Substitutions in a minibinder against thiamine-phosphate pyrophosphorylase

The target is thiamine-phosphate pyrophosphorylase: MTFIRHAPRRGQPPARLLLSDPARLPDPRAAAARLPPGSGVLARDVAPGLLPGLARLCRARGLVLLVSGEGRVALRLRAGLHLPDRRPARHLLPFLAARRAGAPWAALSVAAHGRPGLARGRRLAADFVLLSPVFPTRSHPGAPSLGVWRFAALAARAGRPVLALGGMTRRNARRVPTAGFAAIDGLG

The starting minibinder is: APYRMDEPLNVVLRIGDDRLRADFPRPSGEITVRASSGRRYIVIAHPFADGSAIVAAKPADMSPDAADAVLSRTLFEAVRQPDGRWRVRRLAR

Here is the predicted structure of the unmutated complex.
């Protein structure tokens, strides 16, 4: 599988994926506005009132928008859907129907922490998998991190494009064998 | 349809005094090879569409955590040349 670092179309992963976060980046719009075209935004736990403006911004700037866990929200916004690891996504089947029908905005991403999540990404033919945590992160205190070697080994057998998540910065991303990386900050 | 590079990847790596040849029949994968010293290495390759690849290599008996501690000796960049060969350099620090 070959990764591409150009502006993504459906089926091509973004090289940079901005994550919202309730504590650290509750409104991702200003940060998203600074991303190069073809980058992505994953809106998780964003206040619902912010989502229409975020979707308009992403469309205007050539950014891929994904929302987490709720297919009806993705459909309403004409955004991609991210499947979290711990909770089943709601209304997945209606989203997958739009995706199967060829909706160009219907990107699909899947969270993974190891082999089971990677297998889910293959089963669903996800556009990319977010494999985490590569480095220690406050988001999962006490959870073991993969490190570069284990990440590399898992990504080599993933069968889908893999983005790195967890403790990622521009500096350490250069040492991680991945098509791109996701972070709350440090993407600009 | 996904972008892919399906050409073989063949590299020679130097790790300390060891020299090892890693031949991947497909550009992505994980293999075990013997170095010039007889020591076994696990080698992993990740190609990209721009004709580059990241190659990671460690002694087979080295833990992943120990390999991460010495990244300057475990990560390489391979770049496909016009003649089809792969040029390798250490991806340091």
């Amino acid at each position: 599988m070959t990764f591409i670092r150009h502006a993504p179309r459906r089926g091509q992963p973004p090289a940079r994926l901005l994550l919202s976060d309730p504590a650290r980046l509750p409104d991702p719009r200003a940060a998203a506005a600074r991303l190069p075209p073809g980058s992505g935004v994953l809106a998780r736990d964003v206040a619902p009132g912010l989502l229409p403006g975020l979707a308009r911004l992403c469309r205007a700037r050539g950014l891929v928008l994904l929302v987490s866990g709720e297919g009806r929200v993705a459909l309403r916004l004409r955004a991609g859907l991210h499947l979290p690891d711990r909770r089943p996504a709601r209304h997945l089947l209606p989203f997958l129907a739009a995706r199967r029908a060829g909706a160009p905005w219907a990107a699909l991403s899947v969270a993974a922490h190891g082999r089971p999540g990677l297998a889910r990404g293959r089963r669903l033919a996800a556009d990319f998998v977010l494999l985490s945590p590569v480095f220690p992160t406050r988001s999962h205190p006490g959870a073991p991190s993969l490190g570069v070697w284990r990440f590399a080994a898992l990504a080599a057998r993933a069968g889908r494009p893999v983005l790195a998540l967890g403790g990622m910065t521009r500096r350490n991303a250069r040492r991680v064998p991945t098509a791109g990386f996701a972070a709350i900050d440090g993407l600009g | 349809a996904p972008y892919r590079m399906d050409e073989p990847l063949n590299v020679v790596l130097r790790i300390g005094d060891d020299r090892l040849r890693a031949d991947f029949p497909r550009p992505s994968g994980e293999i075990t090879v013997r170095a010039s010293s007889g020591r076994r290495y696990i080698v992993i390759a990740h190609p990209f569409a721009d004709g580059s690849a990241i190659v990671a290599a460690k002694p087979a008996d080295m833990s992943p955590d120990a390999a991460d501690a010495v990244l300057s000796r475990t990560l390489f960049e391979a770049v496909r040349q016009p003649d089809g060969r792969w040029r390798v350099r250490r991806l340091a620090r």

Nothing here has been assayed, and all structures and effects on binding are a model's predictions.

The binder's P64, in its first helix, rests against the target's W149 and R150, so what does P64→A do? Predicted binding is improved, and this mutant becomes the running best. Alanine touches the same target residues, but the binder settles into a shifted position. The contacts do not explain the gain, though removing proline's rigid ring may let the helix sit more comfortably.

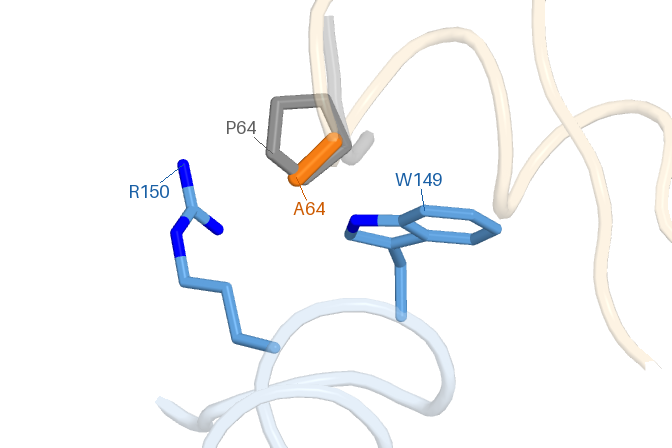
P64→A beside the target's W149 and R150, with the old side chain in gray, the new one in orange and target residues in blue. Each close-up shows one of several predicted models, with close polar atoms joined by dashes; a bond that most other predictions lack is treated as absent in the text.

On the binder's fourth strand H46 touches the target's A155 and P177, and on its fifth A56 touches the target's W149. What follows from H46→V/A56→M? The mutant ranks far higher, and both substitutions are carried forward. Valine lies against the target's A152, A156 and P177, while methionine reaches its V148, W149, A152 and P177. This patch is nonpolar, so it plausibly suits hydrophobic side chains, but this comparison cannot divide the credit between them.

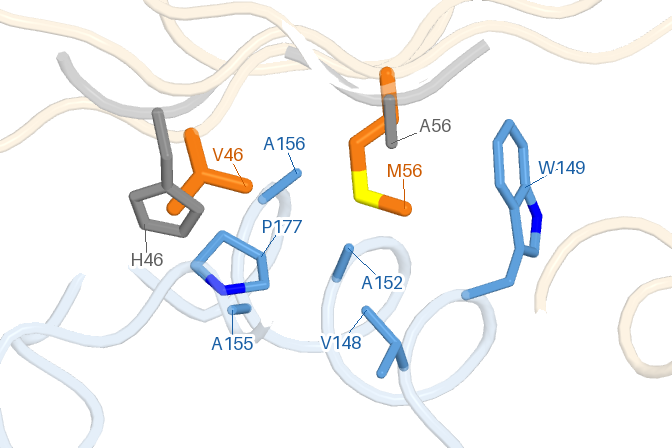
H46→V/A56→M among the target's V148, W149, A152, A155, A156 and P177.

Further along the fourth strand, the binder's F48 lies on the target's P177, T178 and A179. How does F48→R fare? Predicted affinity is much higher, and the arginine joins the running best. It forms a hydrogen bond to the backbone of the target's R174, probably at a carbonyl oxygen. The binder also shifts: its V46 leaves the target's A152, while its Y3 gains a backbone hydrogen bond to the target's Q12 and settles against P13 and A179. The benefit may come from this new seating as well as from the arginine's own bond.

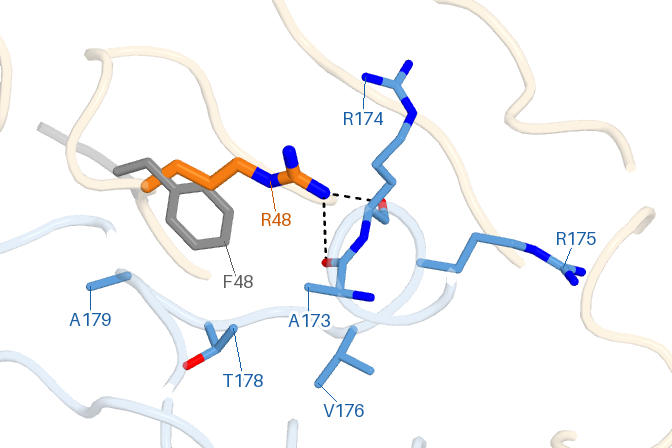
F48→R, with the old binder laid onto the new pose, near the target's R174, R175, T178 and A179.

The neighboring binder residue, P47, only grazes the target's T178 and A179. Does P47→A matter? Predicted binding is essentially unchanged, and the running best keeps its proline. Alanine is just as peripheral, which probably accounts for the result. Elsewhere, the binder's Y3 trades packing on the target's A179 for Q12, and the binder's S28 loses its hydrogen bond to the target's A156, at no evident net cost.

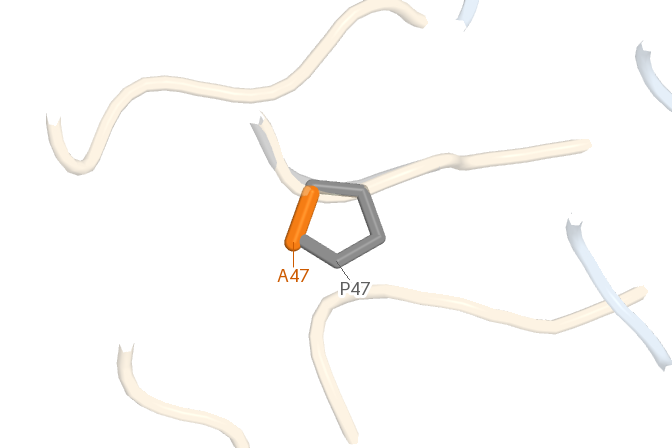
P47→A, with no target residue near enough to be drawn.

What about P47→H/D68→K, which changes that same proline along with the binder's D68, a helix residue that touches the target's V148 and hydrogen bonds to the backbone of V148 and W149? This mutant ranks far lower. Histidine remains at the fringe, but lysine finds no stable contact with the target. The binder's S28 also loses its bond to the target's A156, and its A64 parts from the target's R150. The target's V148 and W149 begin a helix, where exposed backbone NH groups welcome a carboxylate and offer lysine nothing. Losing the aspartate is therefore the likelier cause, although histidine is not tested alone.

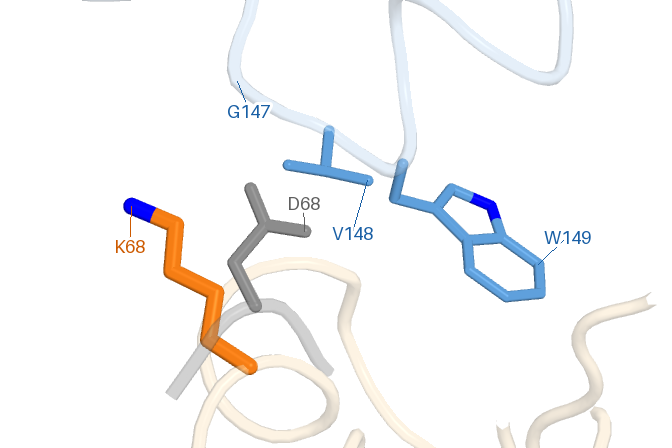
D68→K beside the target's G147, V148 and W149.

In the running best, the binder's V46 nestles among the target's A155, A156, P177 and T178. What happens with V46→Y? Predicted binding is sharply reduced. Tyrosine keeps those neighbors and even adds a hydrogen bond to the backbone of the target's V162, but the binder's Y3 and A49 both lose their backbone bonds to the target's Q12. The large ring seems to fit only by disturbing the surrounding interface, so a local gain can accompany an overall loss.

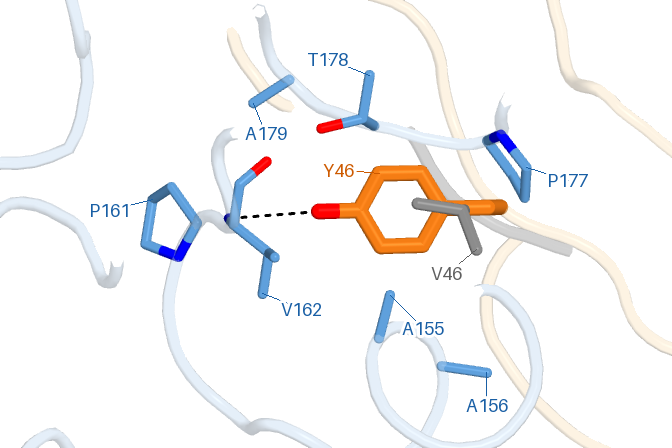
V46→Y among the target's A155, A156, V162, P177 and T178.

The binder's I42, on the fourth strand, leans on the target's W149, while its L91, in the closing loop, just brushes the target's R174. Where does I42→W/L91→Y rank? It ranks much lower than the running best. Tryptophan still meets the target's W149, and tyrosine adds a hydrogen bond to the backbone of its R174, so the contacts leave the drop unexplained. Either larger side chain could be hard to accommodate.

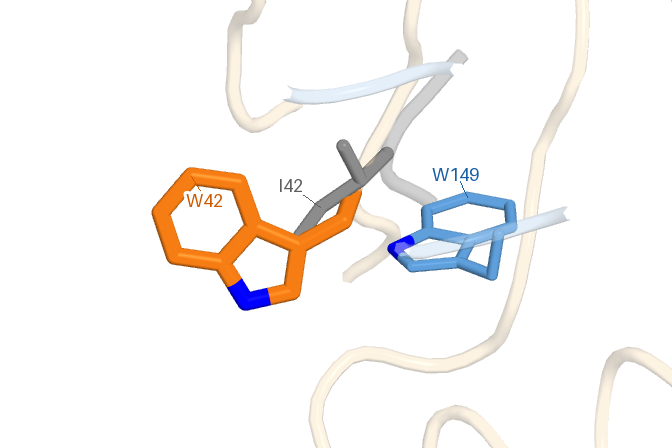
I42→W next to the target's W149.

What should we expect of K58→H/L75→M, given that the binder's K58, on the fifth strand, lies along the target's W149, and its L75, on the sixth, meets the target's R175? The pair is predicted to be very damaging. Each new side chain keeps its partner, and some packing is added around the target's W149 and A152. However, the binder's Y3 loses its bond to the target's Q12, and its V46 loses touch with the target's T178. The substitutions may draw one side of the interface closer at the other's expense, but neither can be singled out.

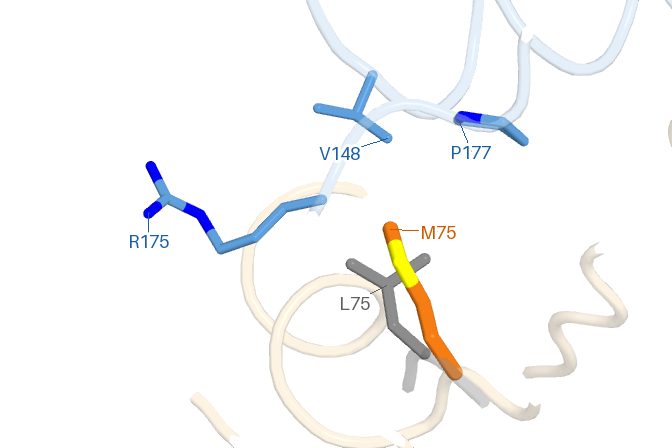
L75→M near the target's V148, R175 and P177.

The binder's A49 sits in a loop, where it touches the target's A15 and uses its backbone to hydrogen bond with the target's Q12 and the backbone of A179. What does A49→P bring? Predicted affinity is far lower. Proline merely rests against the target's A179, the hydrogen bonds at this position are gone, and the binder's Y3 loses its bond to the target's Q12 too. Proline has no backbone NH to donate and restricts the shape of a loop, either of which could spoil a closely fitted backbone contact.

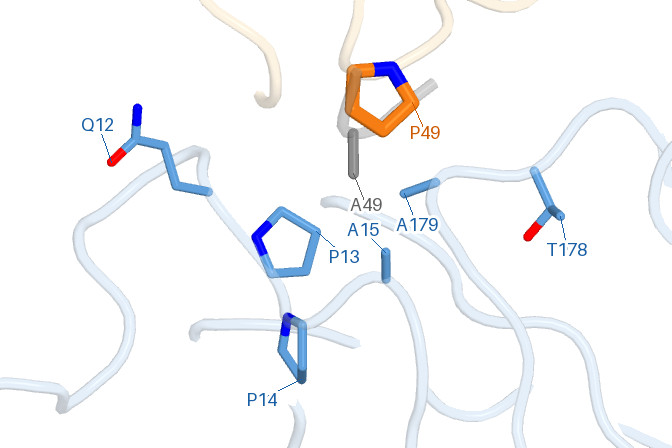
A49→P facing the target's Q12, A15 and A179.

Back at the binder's V46, cradled by the target's A155, A156, P177 and T178, how does V46→K compare? The mutant ranks far lower. Lysine holds on to the target's P177 and T178 but not to the alanines, and the binder's Y3 loses its contacts with the target's Q12, P13 and P161. A long, charged side chain probably suits this shallow, mostly nonpolar site poorly, and like tyrosine it is larger and more polar than valine.

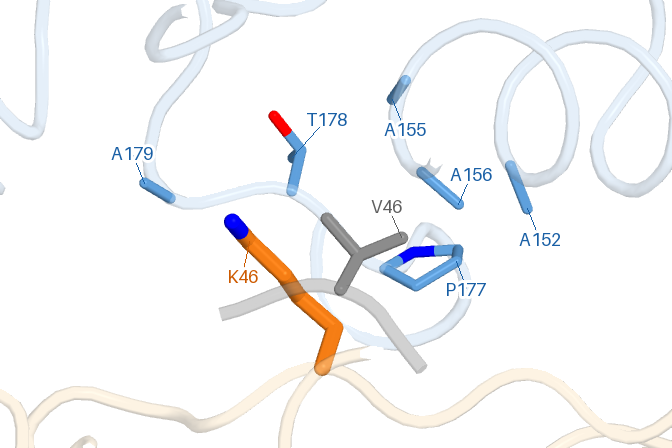
V46→K among the target's A155, A156, P177 and T178.

The binder ends in R93, whose positive charge lies close to that of the target's R175. Is R93→K of any consequence? It is predicted to be tolerated, with no clear gain, so the running best stands. Lysine makes only glancing contact with the target's R174 and R175. A chain end can often move away from an awkward neighbor, which may be why the like charges seem to matter little.

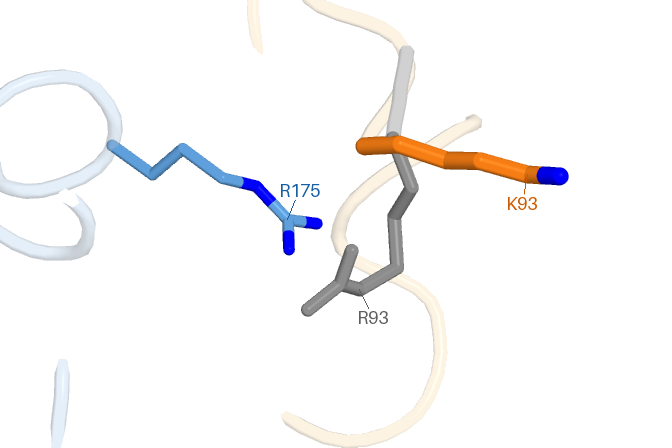
R93→K beside the target's R175.

What if V46→H returns the binder's starting residue to the spot where valine meets the target's A155, A156, P177 and T178? Predicted binding is greatly reduced. Histidine touches all of these except A156, while the binder's S28 and A49 lose their hydrogen bonds to the target's A156 and Q12, respectively. This mutant isolates half of the earlier H46→V/A56→M pair and shows that valine matters in the running best, leaving methionine's share unknown. Together with tyrosine and lysine, histidine suggests that the site favors something compact and nonpolar.

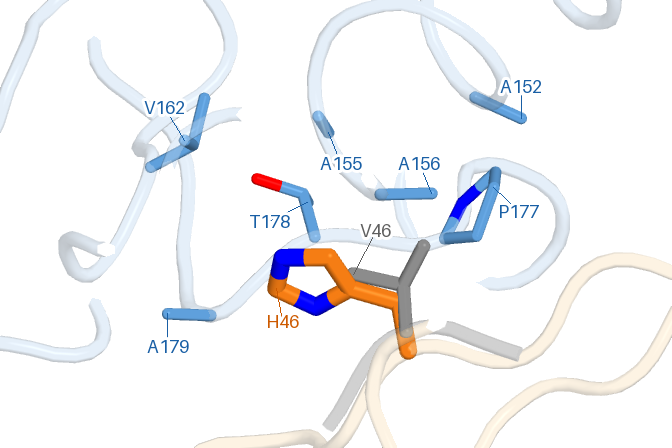
V46→H among the target's A155, A156, P177 and T178.

At the other end of the binder from R93, A1 makes only faint contact with the target's R9 and Q12. What comes of A1→V? The mutant ranks about level with the running best and is not kept. Both the valine and the binder's Y3 now lie against the target's Q12, but a little extra packing at an exposed edge is apparently worth little.

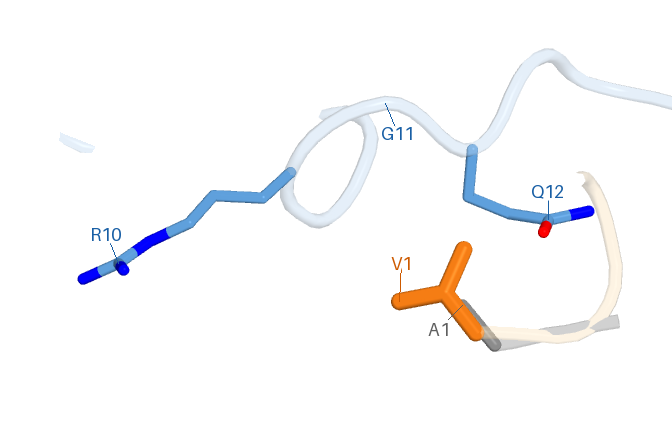
A1→V near the target's R10, G11 and Q12.

How does the binder respond to A1→E/R93→H, which alters both the end skimming the target's R9 and Q12 and the end near its R175? Predicted affinity is much lower. Glutamate finds no lasting partner, histidine rests on the target's R175, and the binder's Y3 and A49 both lose their backbone bonds to the target's Q12. Those losses lie near the first residue and so hint at the glutamate, but the substitutions are not tested separately.

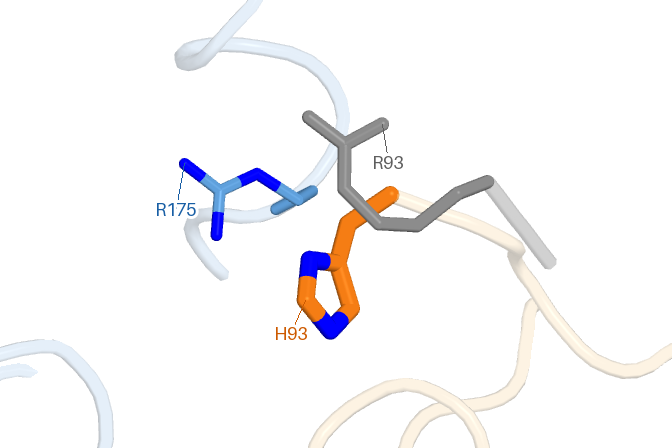
R93→H beside the target's R175.

The binder's A49, as before, touches the target's A15 and bonds through its backbone to the target's Q12 and A179. What is the effect of A49→D? It is predicted to be strongly damaging. Aspartate scarcely reaches the target's A179, and the binder's Y3 loses its hold on the target's Q12, P13 and A179. Since aspartate has a backbone NH, the lack of one in proline cannot explain both results. More likely, this loop needs a small, neutral residue to bring its backbone close to the target.

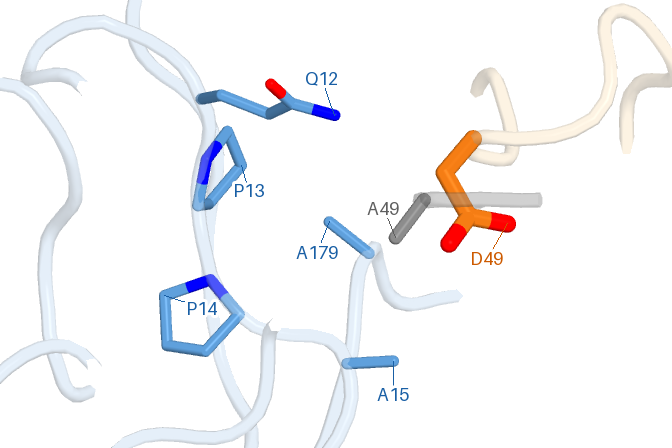
A49→D facing the target's Q12, P13, A15 and A179.

The binder's S28 hydrogen bonds from a loop to the backbone of the target's A156, and its R93 sits near the target's R175. Where does S28→T/R93→D land? Predicted binding is about unchanged, and the running best stays. Threonine also carries a hydroxyl and preserves the bond. Aspartate hardly meets the target's R175, which suggests that an opposite charge earns little unless it is held near its partner.

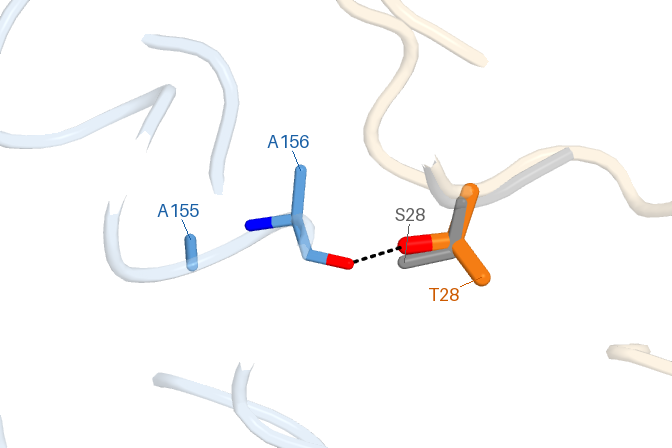
S28→T beside the target's A155 and A156.

The best design overall carries H46→V/F48→R/A56→M/P64→A and ranks far higher than the start, with a confidently predicted interface: APYRMDEPLNVVLRIGDDRLRADFPRPSGEITVRASSGRRYIVIAVPRADGSAIVMAKPADMSADAADAVLSRTLFEAVRQPDGRWRVRRLAR

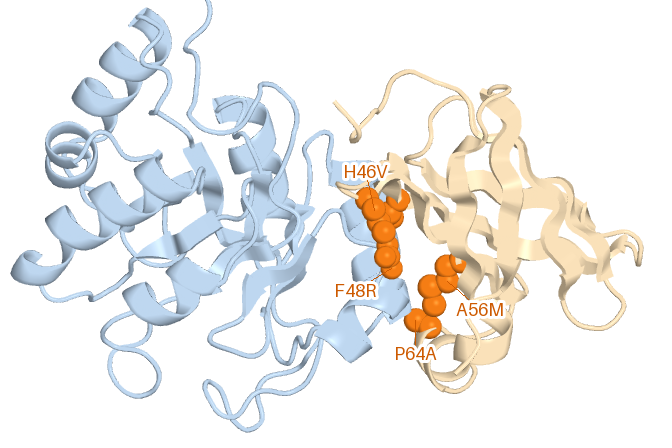
The whole final complex, with the target in pale blue, the binder in pale orange and the side chains that differ from the start as orange spheres.

What, then, does this target want from a binder? The predictions favor a largely nonpolar sheet face over the target's V148, W149, neighboring helical alanines and P177. The binder supplies it with I42, I44, V46, I54 and M56, flanked by K58, L71 and L75, and with alanine preferred to proline at 64. The clearest preference is for compact valine at binder position 46, where tyrosine, lysine and histidine all rank far lower.

Around that face, the predictions favor hydrogen bonds to the target's backbone: from arginine at binder position 48 to R174, from aspartate at 68 to V148 and W149, and from the backbone of a small alanine at 49 to A179. Serine or threonine at binder position 28 bonds to the target's A156, and the binder's E30 forms a salt bridge with the target's R157, though no mutant tests its worth.

The predictions argue against proline or aspartate at binder position 49, and against loosening the binder's Y3 and A49 from the target's Q12, a loss shared by many of the low-ranking mutants. P47→H/D68→K, I42→W/L91→Y, K58→H/L75→M and A1→E/R93→H are disfavored as pairs. The binder's chain ends and position 47 tolerate some substitutions, but none tried there improves predicted binding.